Editing a minibinder against the repressor RspR

The surface covered by the binder was a largely helical face of RspR, an HTH-type transcriptional repressor from Synergistales, where exposed leucines lay among charged side chains. Both the structures and the effects of edits on binding were computed, not measured.

Target sequence: MITLELLGKEWGESVRDWTFRTILYNLVNLVLPPGSAVSENDVAAALGTSRTPVREAFIRLAQDGLLVVYPQKGTYVSLVDEHRVEEGRYLRLCLEMHTMELACEIRTPEDLVALETNLRLQRLAVDEKKPSRFFCLDEDFHRLVFAACGKERIWEAIRKMSSHFDRVRMLSLHATDWEKIIAQHHFLLEVISTRNHWKAREAVSEHLTKVNYDLGKLRREYPSYFRTTQGR

Starting 84-residue minibinder: MSVREEIIDLIEELVRYYLRGEISARHFFLLIYQMMRFGFDPEELLDAAKAAAEAYAKRHPGSPDRDFFRELYEEIEKLRRRRR

Predicted structure:
């Protein structure tokens, strides 16, 4: 018997989309940790839904590399693959560097209020020790930068390719220093607020490069979650 | 300071941003609804916004905020309908 966090349905959301979004949330937030066994029946029971949307979600998640089917052994949550993590990090780095530069030029006062509000909420999530809430606010901070530039659909595309990176980011919230992440977000906001386009690339590079350097630490702290380097 | 008190302070600041013309009513309500995605009760937040606006109006008698109060009432009613 497994217990999952259940997301509320969004307006107009189909059972199929809700099921996928909820399973993905539990994978990213490590409720279903890397290496754990999962079955369609157990997940359907935990979500209170039929097996059909769960099976569809499992097929998509296997295609995305988040689930692995072993013949005669069952389905497992995939181990962290550092190559896939790097793909997500690289995509964000490249697109966010240019989007931050643009935000420095075109952001409005309303954009700054939204970003500032988000950072205050991030602080509250840290103070309450709510890593899933902090993670969602972190995601929303970066979405707001893209939205300020009229590029929110590009952020949605990044989200679709970032699930492997996102698991590592979530794992780091359980293991490492949230204060550095918040400080980097404040620096990003300062760069946007002062329109300092020369610092924009540096700020993004340091923010996303720092996450990469934490992989060695996370592998040492959670060795069973990571693929071995020899077994690549 | 409690998390509830911090949220109320944030709502009061957002109301002041609106009343000073620094954000639109549309953006104010978008921010309130975004907080819902992070576990905050938007009806409670809108009630706090109403109280903050009423307190501001007492201190600044020339404030022309009838449209803001009407919009707050309408948004609170929308949320109550959806909770069924």
């Amino acid at each position: 018997m497994i217990t999952l966090e259940l997301l509320g349905k969004e307006w107009g959301e189909s059972v199929r989309d809700w099921t996928f979004r909820t399973i993905l949330y539990n994978l990213v937030n490590l409720v279903l940790p890397p290496g754990s066994a999962v079955s369609e029946n157990d997940v359907a029971a935990a979500l209170g839904t039929s097996r059909t949307p769960v099976r569809e979600a499992f097929i998509r998640l296997a295609q995305d590399g988040l689930l692995v089917v072993y013949p005669q052994k069952g389905t497992y949550v995939s181990l962290v693959d550092e190559h896939r993590v790097e793909e997500g990090r690289y995509l964000r780095l490249c697109l966010e560097m240019h989007t931050m530069e643009l935000a420095c030029e075109i952001r409005t006062p309303e954009d700054l209020v939204a970003l500032e509000t988000n950072l205050r909420l991030q602080r509250l999530a840290v103070d309450e020790k709510k890593p899933s809430r902090f993670f969602c606010l972190d995601e929303d901070f970066h979405r707001l930068v893209f939205a300020a530039c009229g590029k929110e659909r590009i952020w949605e595309a990044i989200r679709k390719m970032s699930s492997h990176f996102d698991r590592v980011r979530m794992l780091s919230l359980h293991a490492t220093d949230w204060e550095k992440i918040i400080a980097q977000h404040h620096f990003l906001l300062e760069v946007i607020s002062t329109r300092n386009h020369w610092k924009a690339r540096e700020a993004v590079s340091e923010h996303l490069t720092k996450v990469n350097y934490d992989l060695g630490k996370l592998r040492r702290e959670y060795p069973s979650y990571f693929r071995t380097t020899q077994g690549r | 300071m409690s998390v509830r008190e911090e949220i109320i302070d944030l709502i009061e600041e957002l109301v002041r941003y609106y009343l000073r013309g620094e954000i639109s009513a549309r953006h104010f309500f978008l921010l309130i609804y975004q907080m819902m995605r992070f576990g905050f009760d938007p009806e409670e937040l809108l009630d706090a916004a109403k109280a903050a606006a009423e307190a501001y109006a007492k201190r600044h008698p020339g404030s022309p905020d009838r449209d803001f109060f009407r919009e707050l009432y309408e948004e609170i009613e929308k949320l109550r309908r959806r909770r069924r």

In the starting model, the binder's first helix lay along target residues V113 to E128, while its second ran from target E110 towards R133, L137 and D140. Each round edited the running best, and all edited positions belong to the binder.

1. The first round changed E to A at position 6, L to V at 10 and L to F at 14. Next to the running best, this variant was predicted to bind far worse, and it was dropped. Binder E6 had rested against target L124, L10 against target T117, R120 and L121, and L14 had grazed target V113 and T117. The variant could not be placed reliably, so its contacts were unknown. Shrinking some side chains while enlarging another may have spoiled the fit of the first helix.

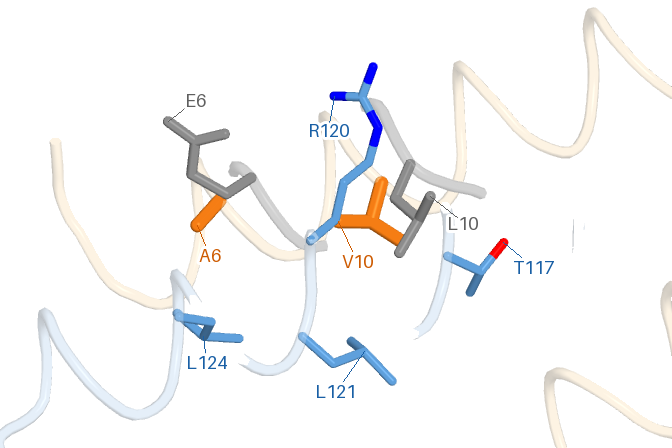
L10V and E6A near target T117, R120, L121 and L124, with old side chains in gray, new ones in orange and target residues in blue. Only one of the repeated predictions is pictured each time, with dashes for its possible hydrogen bonds; some don't hold up in repeat predictions, and the text doesn't count them.

2. Substituting H to M at position 27 and R to A at 82 greatly enhanced predicted affinity, and both edits were carried forward. In the second helix, M27 gave up the histidine's hydrogen bond to target E110 but stayed against that residue and also reached target A114. A flexible, nonpolar side chain plausibly suited the small alanine surface. Position 82 made no lasting contact in either form. The binder also shifted, bringing its L14 onto target T117 and its F29 onto target W11, so the gain could not be assigned to methionine alone.

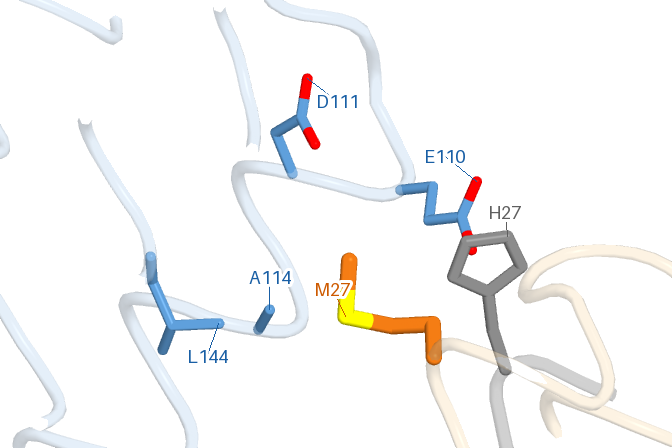
H27M beside target E110, D111, A114 and L144.

3. Changing S to G at position 24, P to L at 42 and R to L at 83 left computed affinity about the same, and the running best stood. Binder G24 kept the backbone hydrogen bond to target E110 but lost the serine's additional one. L42 drew back from target W11, while L83 met that tryptophan in place of the arginine's salt bridge to target E10. These exchanges may have cancelled out or simply mattered little.

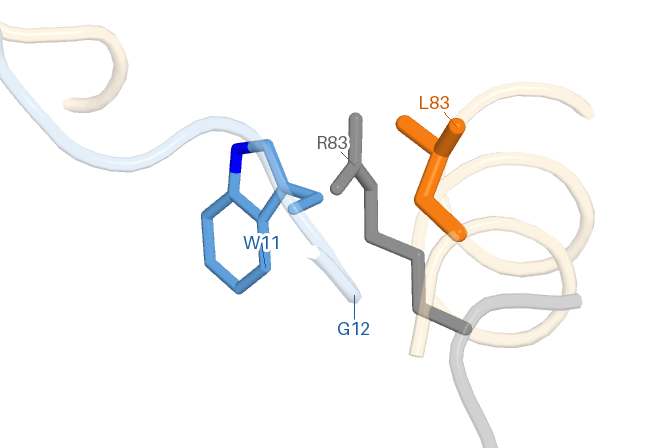
R83L near target W11 and G12, with the old binder laid onto the new pose.

4. With Y to W at position 33, F to K at 38 and L to H at 46, the modelled interaction was severely undermined, and the edits were discarded. Binder F38 had occupied a patch formed by target L121, L124, A125, E128, R133 and L137. In a shifted pose, K38 retained only L137 from that patch and formed a salt bridge with target D140. Positions 33 and 46 both lost target W11. The new charge pair apparently could not repay so much lost nonpolar contact.

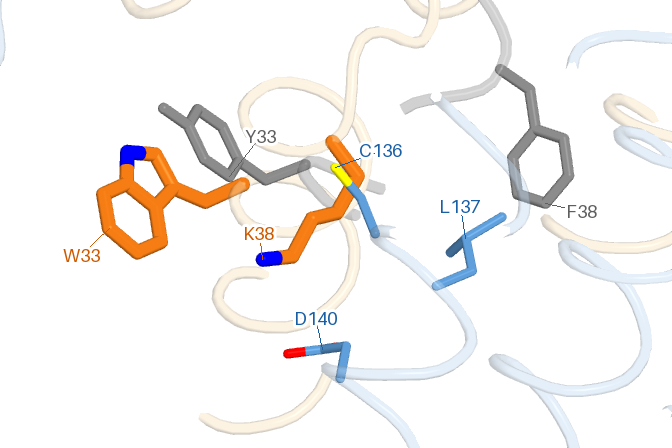
F38K and Y33W with target C136, L137 and D140, the old binder laid onto the new pose.

5. A variant carrying E to S at position 13 and R to Y at 37 was expected to bind about as well as the running best, and was not adopted. Binder S13 lost the salt bridge to target R120, although binder D9 gained one. Y37 replaced the arginine's salt bridge to target D140 with a hydrogen bond, and lay against target R133, C136, L137 and D140. The ring seemed to be accommodated, though its own contribution was not isolated.

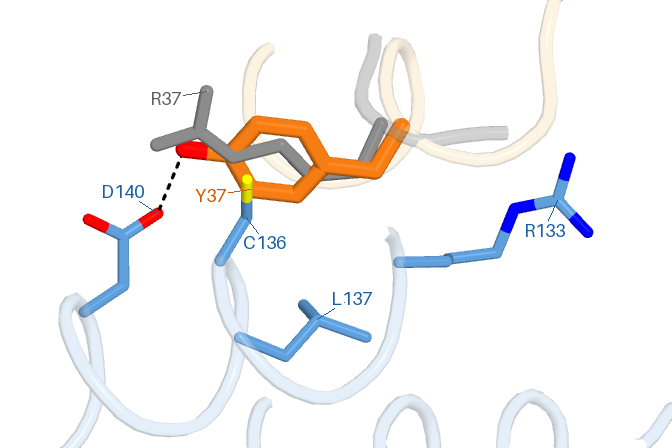
R37Y among target R133, C136, L137 and D140.

6. The substitutions E to R at position 13, F to L at 29 and L to K at 79 sharply reduced predicted affinity and were rejected. Binder R13 put a positive charge beside target R120, where glutamate had formed a salt bridge. L29 lost the phenylalanine's contact with target W11, which position 79 only brushed before and after. The binder shifted, and both charge repulsion and the missing ring were plausible causes.

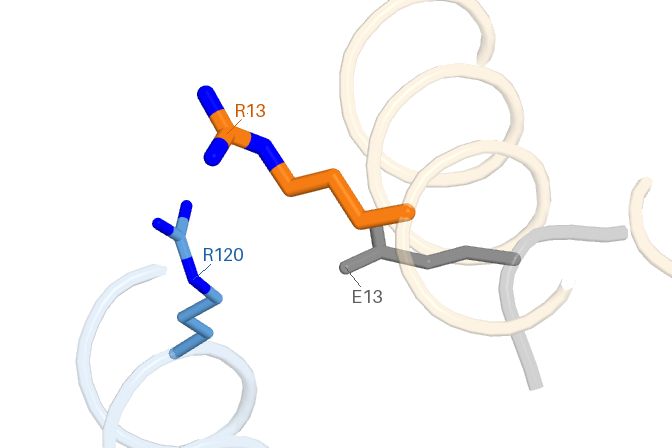
E13R next to target R120.

7. Changing I to F at position 7 and F to L at 38 decreased the binder's computed affinity, so neither edit was kept. In an altered pose, binder F7 met target L124 more fully than isoleucine had. L38 kept target R133 and L137, adding a backbone hydrogen bond to the former, but no longer reached L121, L124, A125 or E128. Leucine was probably too small to span this patch.

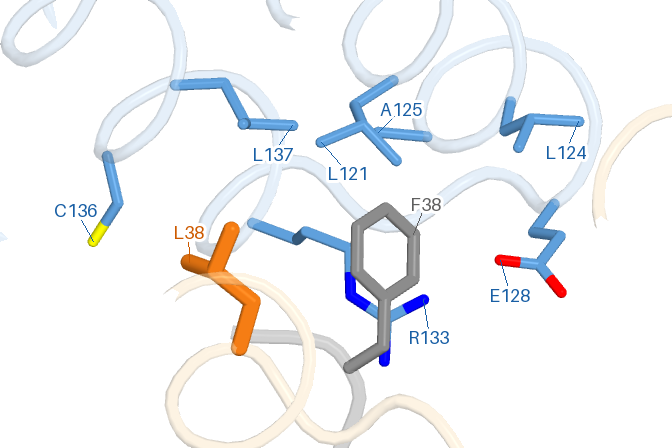
F38L among target L121, L124, A125, E128, R133, C136 and L137.

8. Through E to R at position 6, Y to R at 33 and R to Y at 37, the modelled interaction was reinforced, and this variant became the running best. Binder R6 stayed against target L124 and added a salt bridge to target D127, as suits a long side chain with a positive tip. R33 kept target W11 but lost target E10, and Y37 again hydrogen-bonded to target D140. Since the tyrosine had brought no net gain in round 5, the new salt bridge was an attractive but unproven explanation.

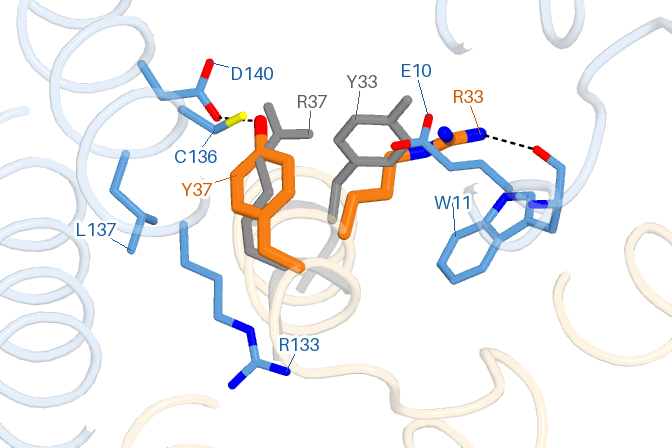
R37Y and Y33R with target E10, W11, R133, C136, L137 and D140.

9. The variant with Y to W at position 17, M to R at 27 and L to I at 79 was predicted to bind far worse than the running best, and was set aside. Binder W17 and I79 preserved contact with target V113 and W11, respectively. R27 formed salt bridges with target E110 and D111 but left A114. Exposed salt bridges compete with water and may have been a poor exchange, although the contacts did not clearly account for so large a drop.

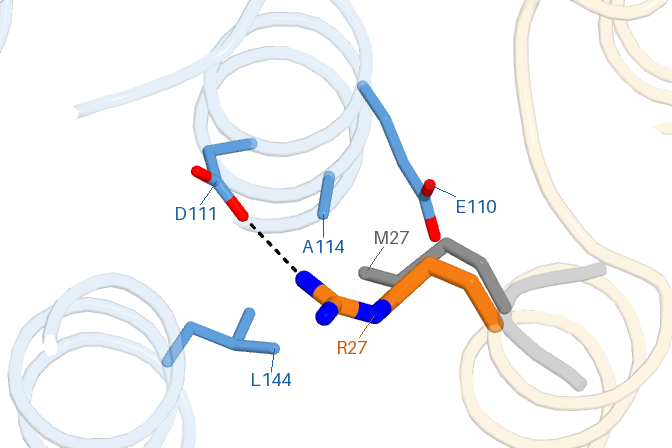
M27R beside target E110, D111, A114 and L144.

10. Substituting R to H at position 26, L to Y at 31 and A to S at 82 greatly lowered expected affinity, and the running best was retained. Position 26 had no stable contact either way, and binder S82 met target W11. Y31 hydrogen-bonded to the backbone of target A114 but lost the leucine's contact with T117. The binder moved, breaking the hydrogen bond from its Q34 to target N118 and the backbone bond from its Y37 to target R133. The bulkier ring may have displaced the second helix.

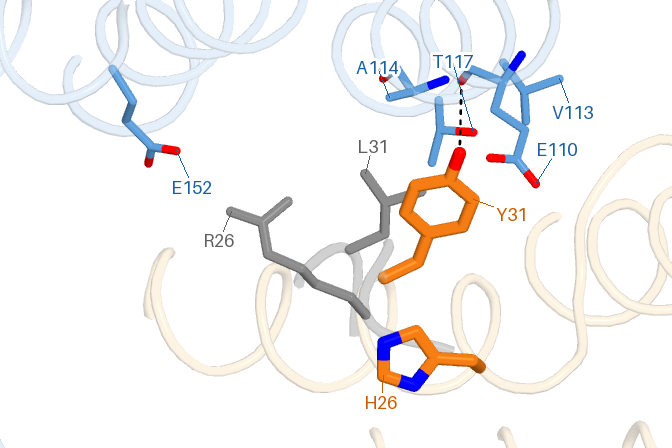
L31Y and R26H with target E110, V113, A114, T117 and E152.

11. Changing L to V at position 10, Y to K at 18 and P to A at 42 increased the binder's predicted affinity, and all three edits were carried forward. Binder V10 kept target L121 while releasing T117 and R120. Position 18 stayed clear of the target, and A42 touched target W11 as proline had. These contacts did not explain the gain. Valine was evidently tolerated here, which suggested that round 1 had suffered from its other edits or their combination.

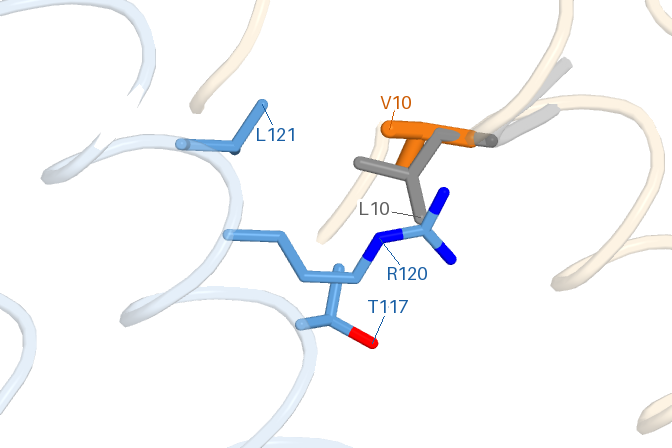
L10V near target T117, R120 and L121.

12. With Y to R at position 37 and F to W at 38, the computed interaction was weakened, and the edits were not kept. Binder R37 formed salt bridges with target E10 and D140 but gave up the tyrosine's contact with C136 and L137. W38 made only a backbone hydrogen bond to target R133, abandoning the phenylalanine's nonpolar patch. Tryptophan may have been too large to settle there.

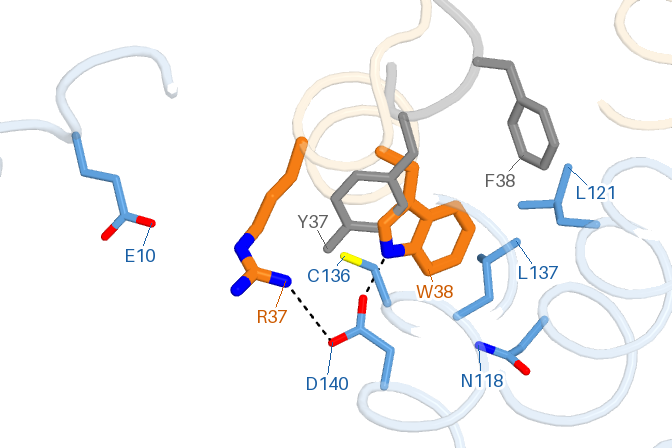
F38W and Y37R with target E10, N118, L121, C136, L137 and D140, the old binder laid onto the new pose.

13. A variant with Y to H at position 17 and M to K at 27 was predicted to bind about as well as the running best, which remained in place. Binder H17 still lay against target V113, and K27 against target E110 and A114. The lysine's hydrocarbon stem could apparently stand in for methionine.

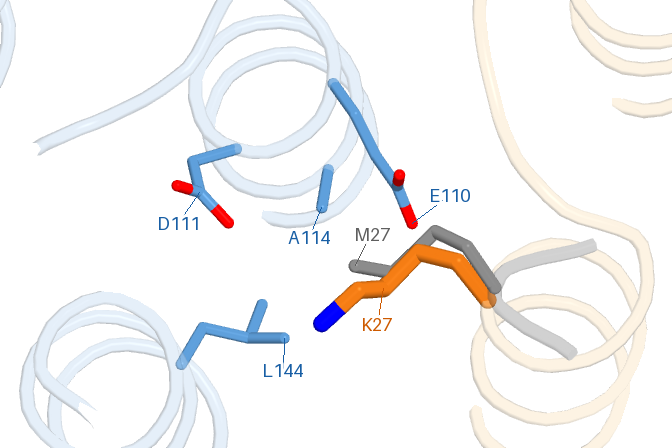
M27K beside target E110, D111, A114 and L144.

14. Pairing M to K at position 27 with R to S at 83 reduced modelled affinity, and the pair was discarded. Position 83 had no lasting target contact before or after. This time binder K27 touched target E110 but missed A114, as arginine had in round 9. Covering that alanine may therefore have mattered more than charge, although an indirect effect of the serine could not be excluded.

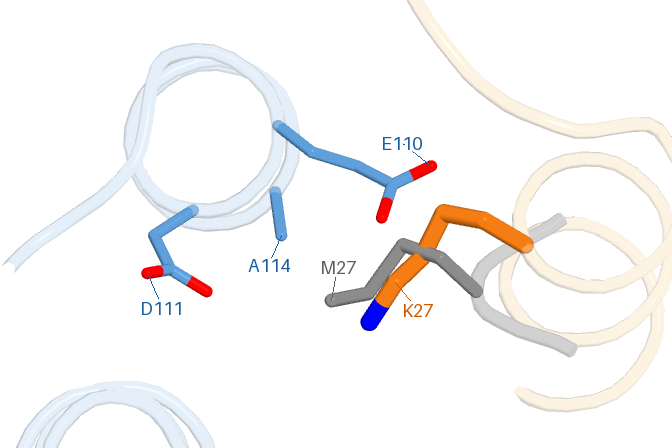
M27K near target E110, D111 and A114.

15. Changing V to P at position 10, L to F at 14 and F to H at 38 markedly decreased predicted affinity, and the variant was rejected. The original side chains had covered target L121, T117 and the patch from L121 to L137, respectively, but no dependable complex emerged for the variant. Proline can disrupt a helix, histidine is more polar than phenylalanine, and binder F14 had also featured in round 1, so each edit was suspect.

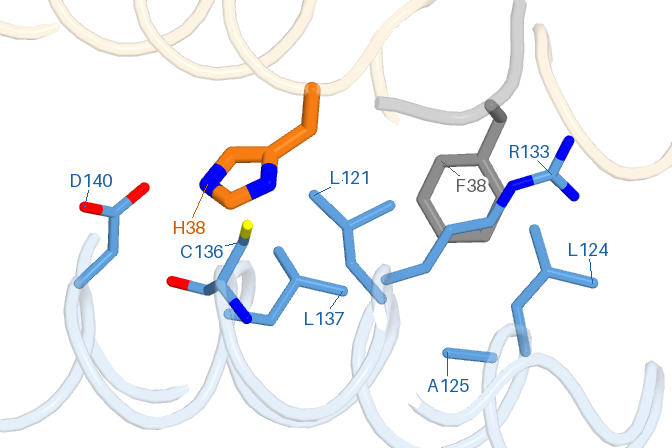
F38H with target L121, L124, A125, R133, C136, L137 and D140, the variant laid onto the earlier design's pose.

The best design overall came from round 11 and combined the edits of rounds 2, 8 and 11. It had a confidently modelled interface and was predicted to bind far better than the start.

Final sequence: MSVRERIIDVIEELVRYKLRGEISARMFFLLIRQMMYFGFDAEELLDAAKAAAEAYAKRHPGSPDRDFFRELYEEIEKLRRARR

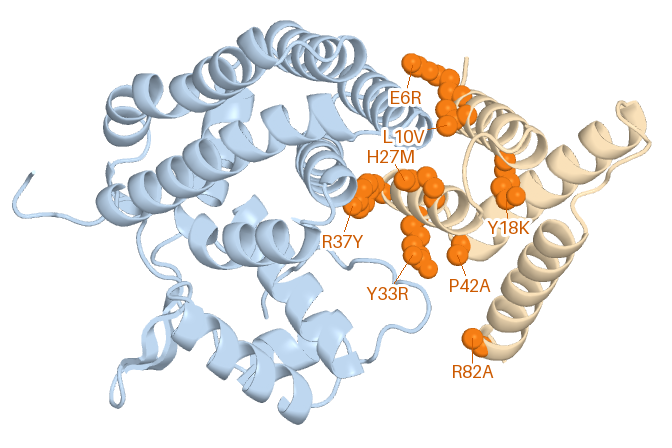
The final complex, with the target in pale blue, the binder in pale orange and side chains that differ from the start as orange spheres.

Although no edit was tested alone, the predictions favored a binder that fitted the target's nonpolar patches closely. They favored phenylalanine at binder position 38, against target L121, L124, A125, R133 and L137, and a long, flexible side chain such as methionine at 27, reaching target A114. Aliphatic residues at binder positions 10, 14 and 31 covered target L121, T117 and A114. Around this core, the favored design placed R6 by target D127, S24 by target E110, Q34 by target N118, Y37 by target D140, and R33, A42 and L79 against target W11. The predictions disfavored variants that replaced binder F38, put aromatic bulk at 14 or 31, set a positive charge at 13 beside target R120, or traded nonpolar contact for salt bridges.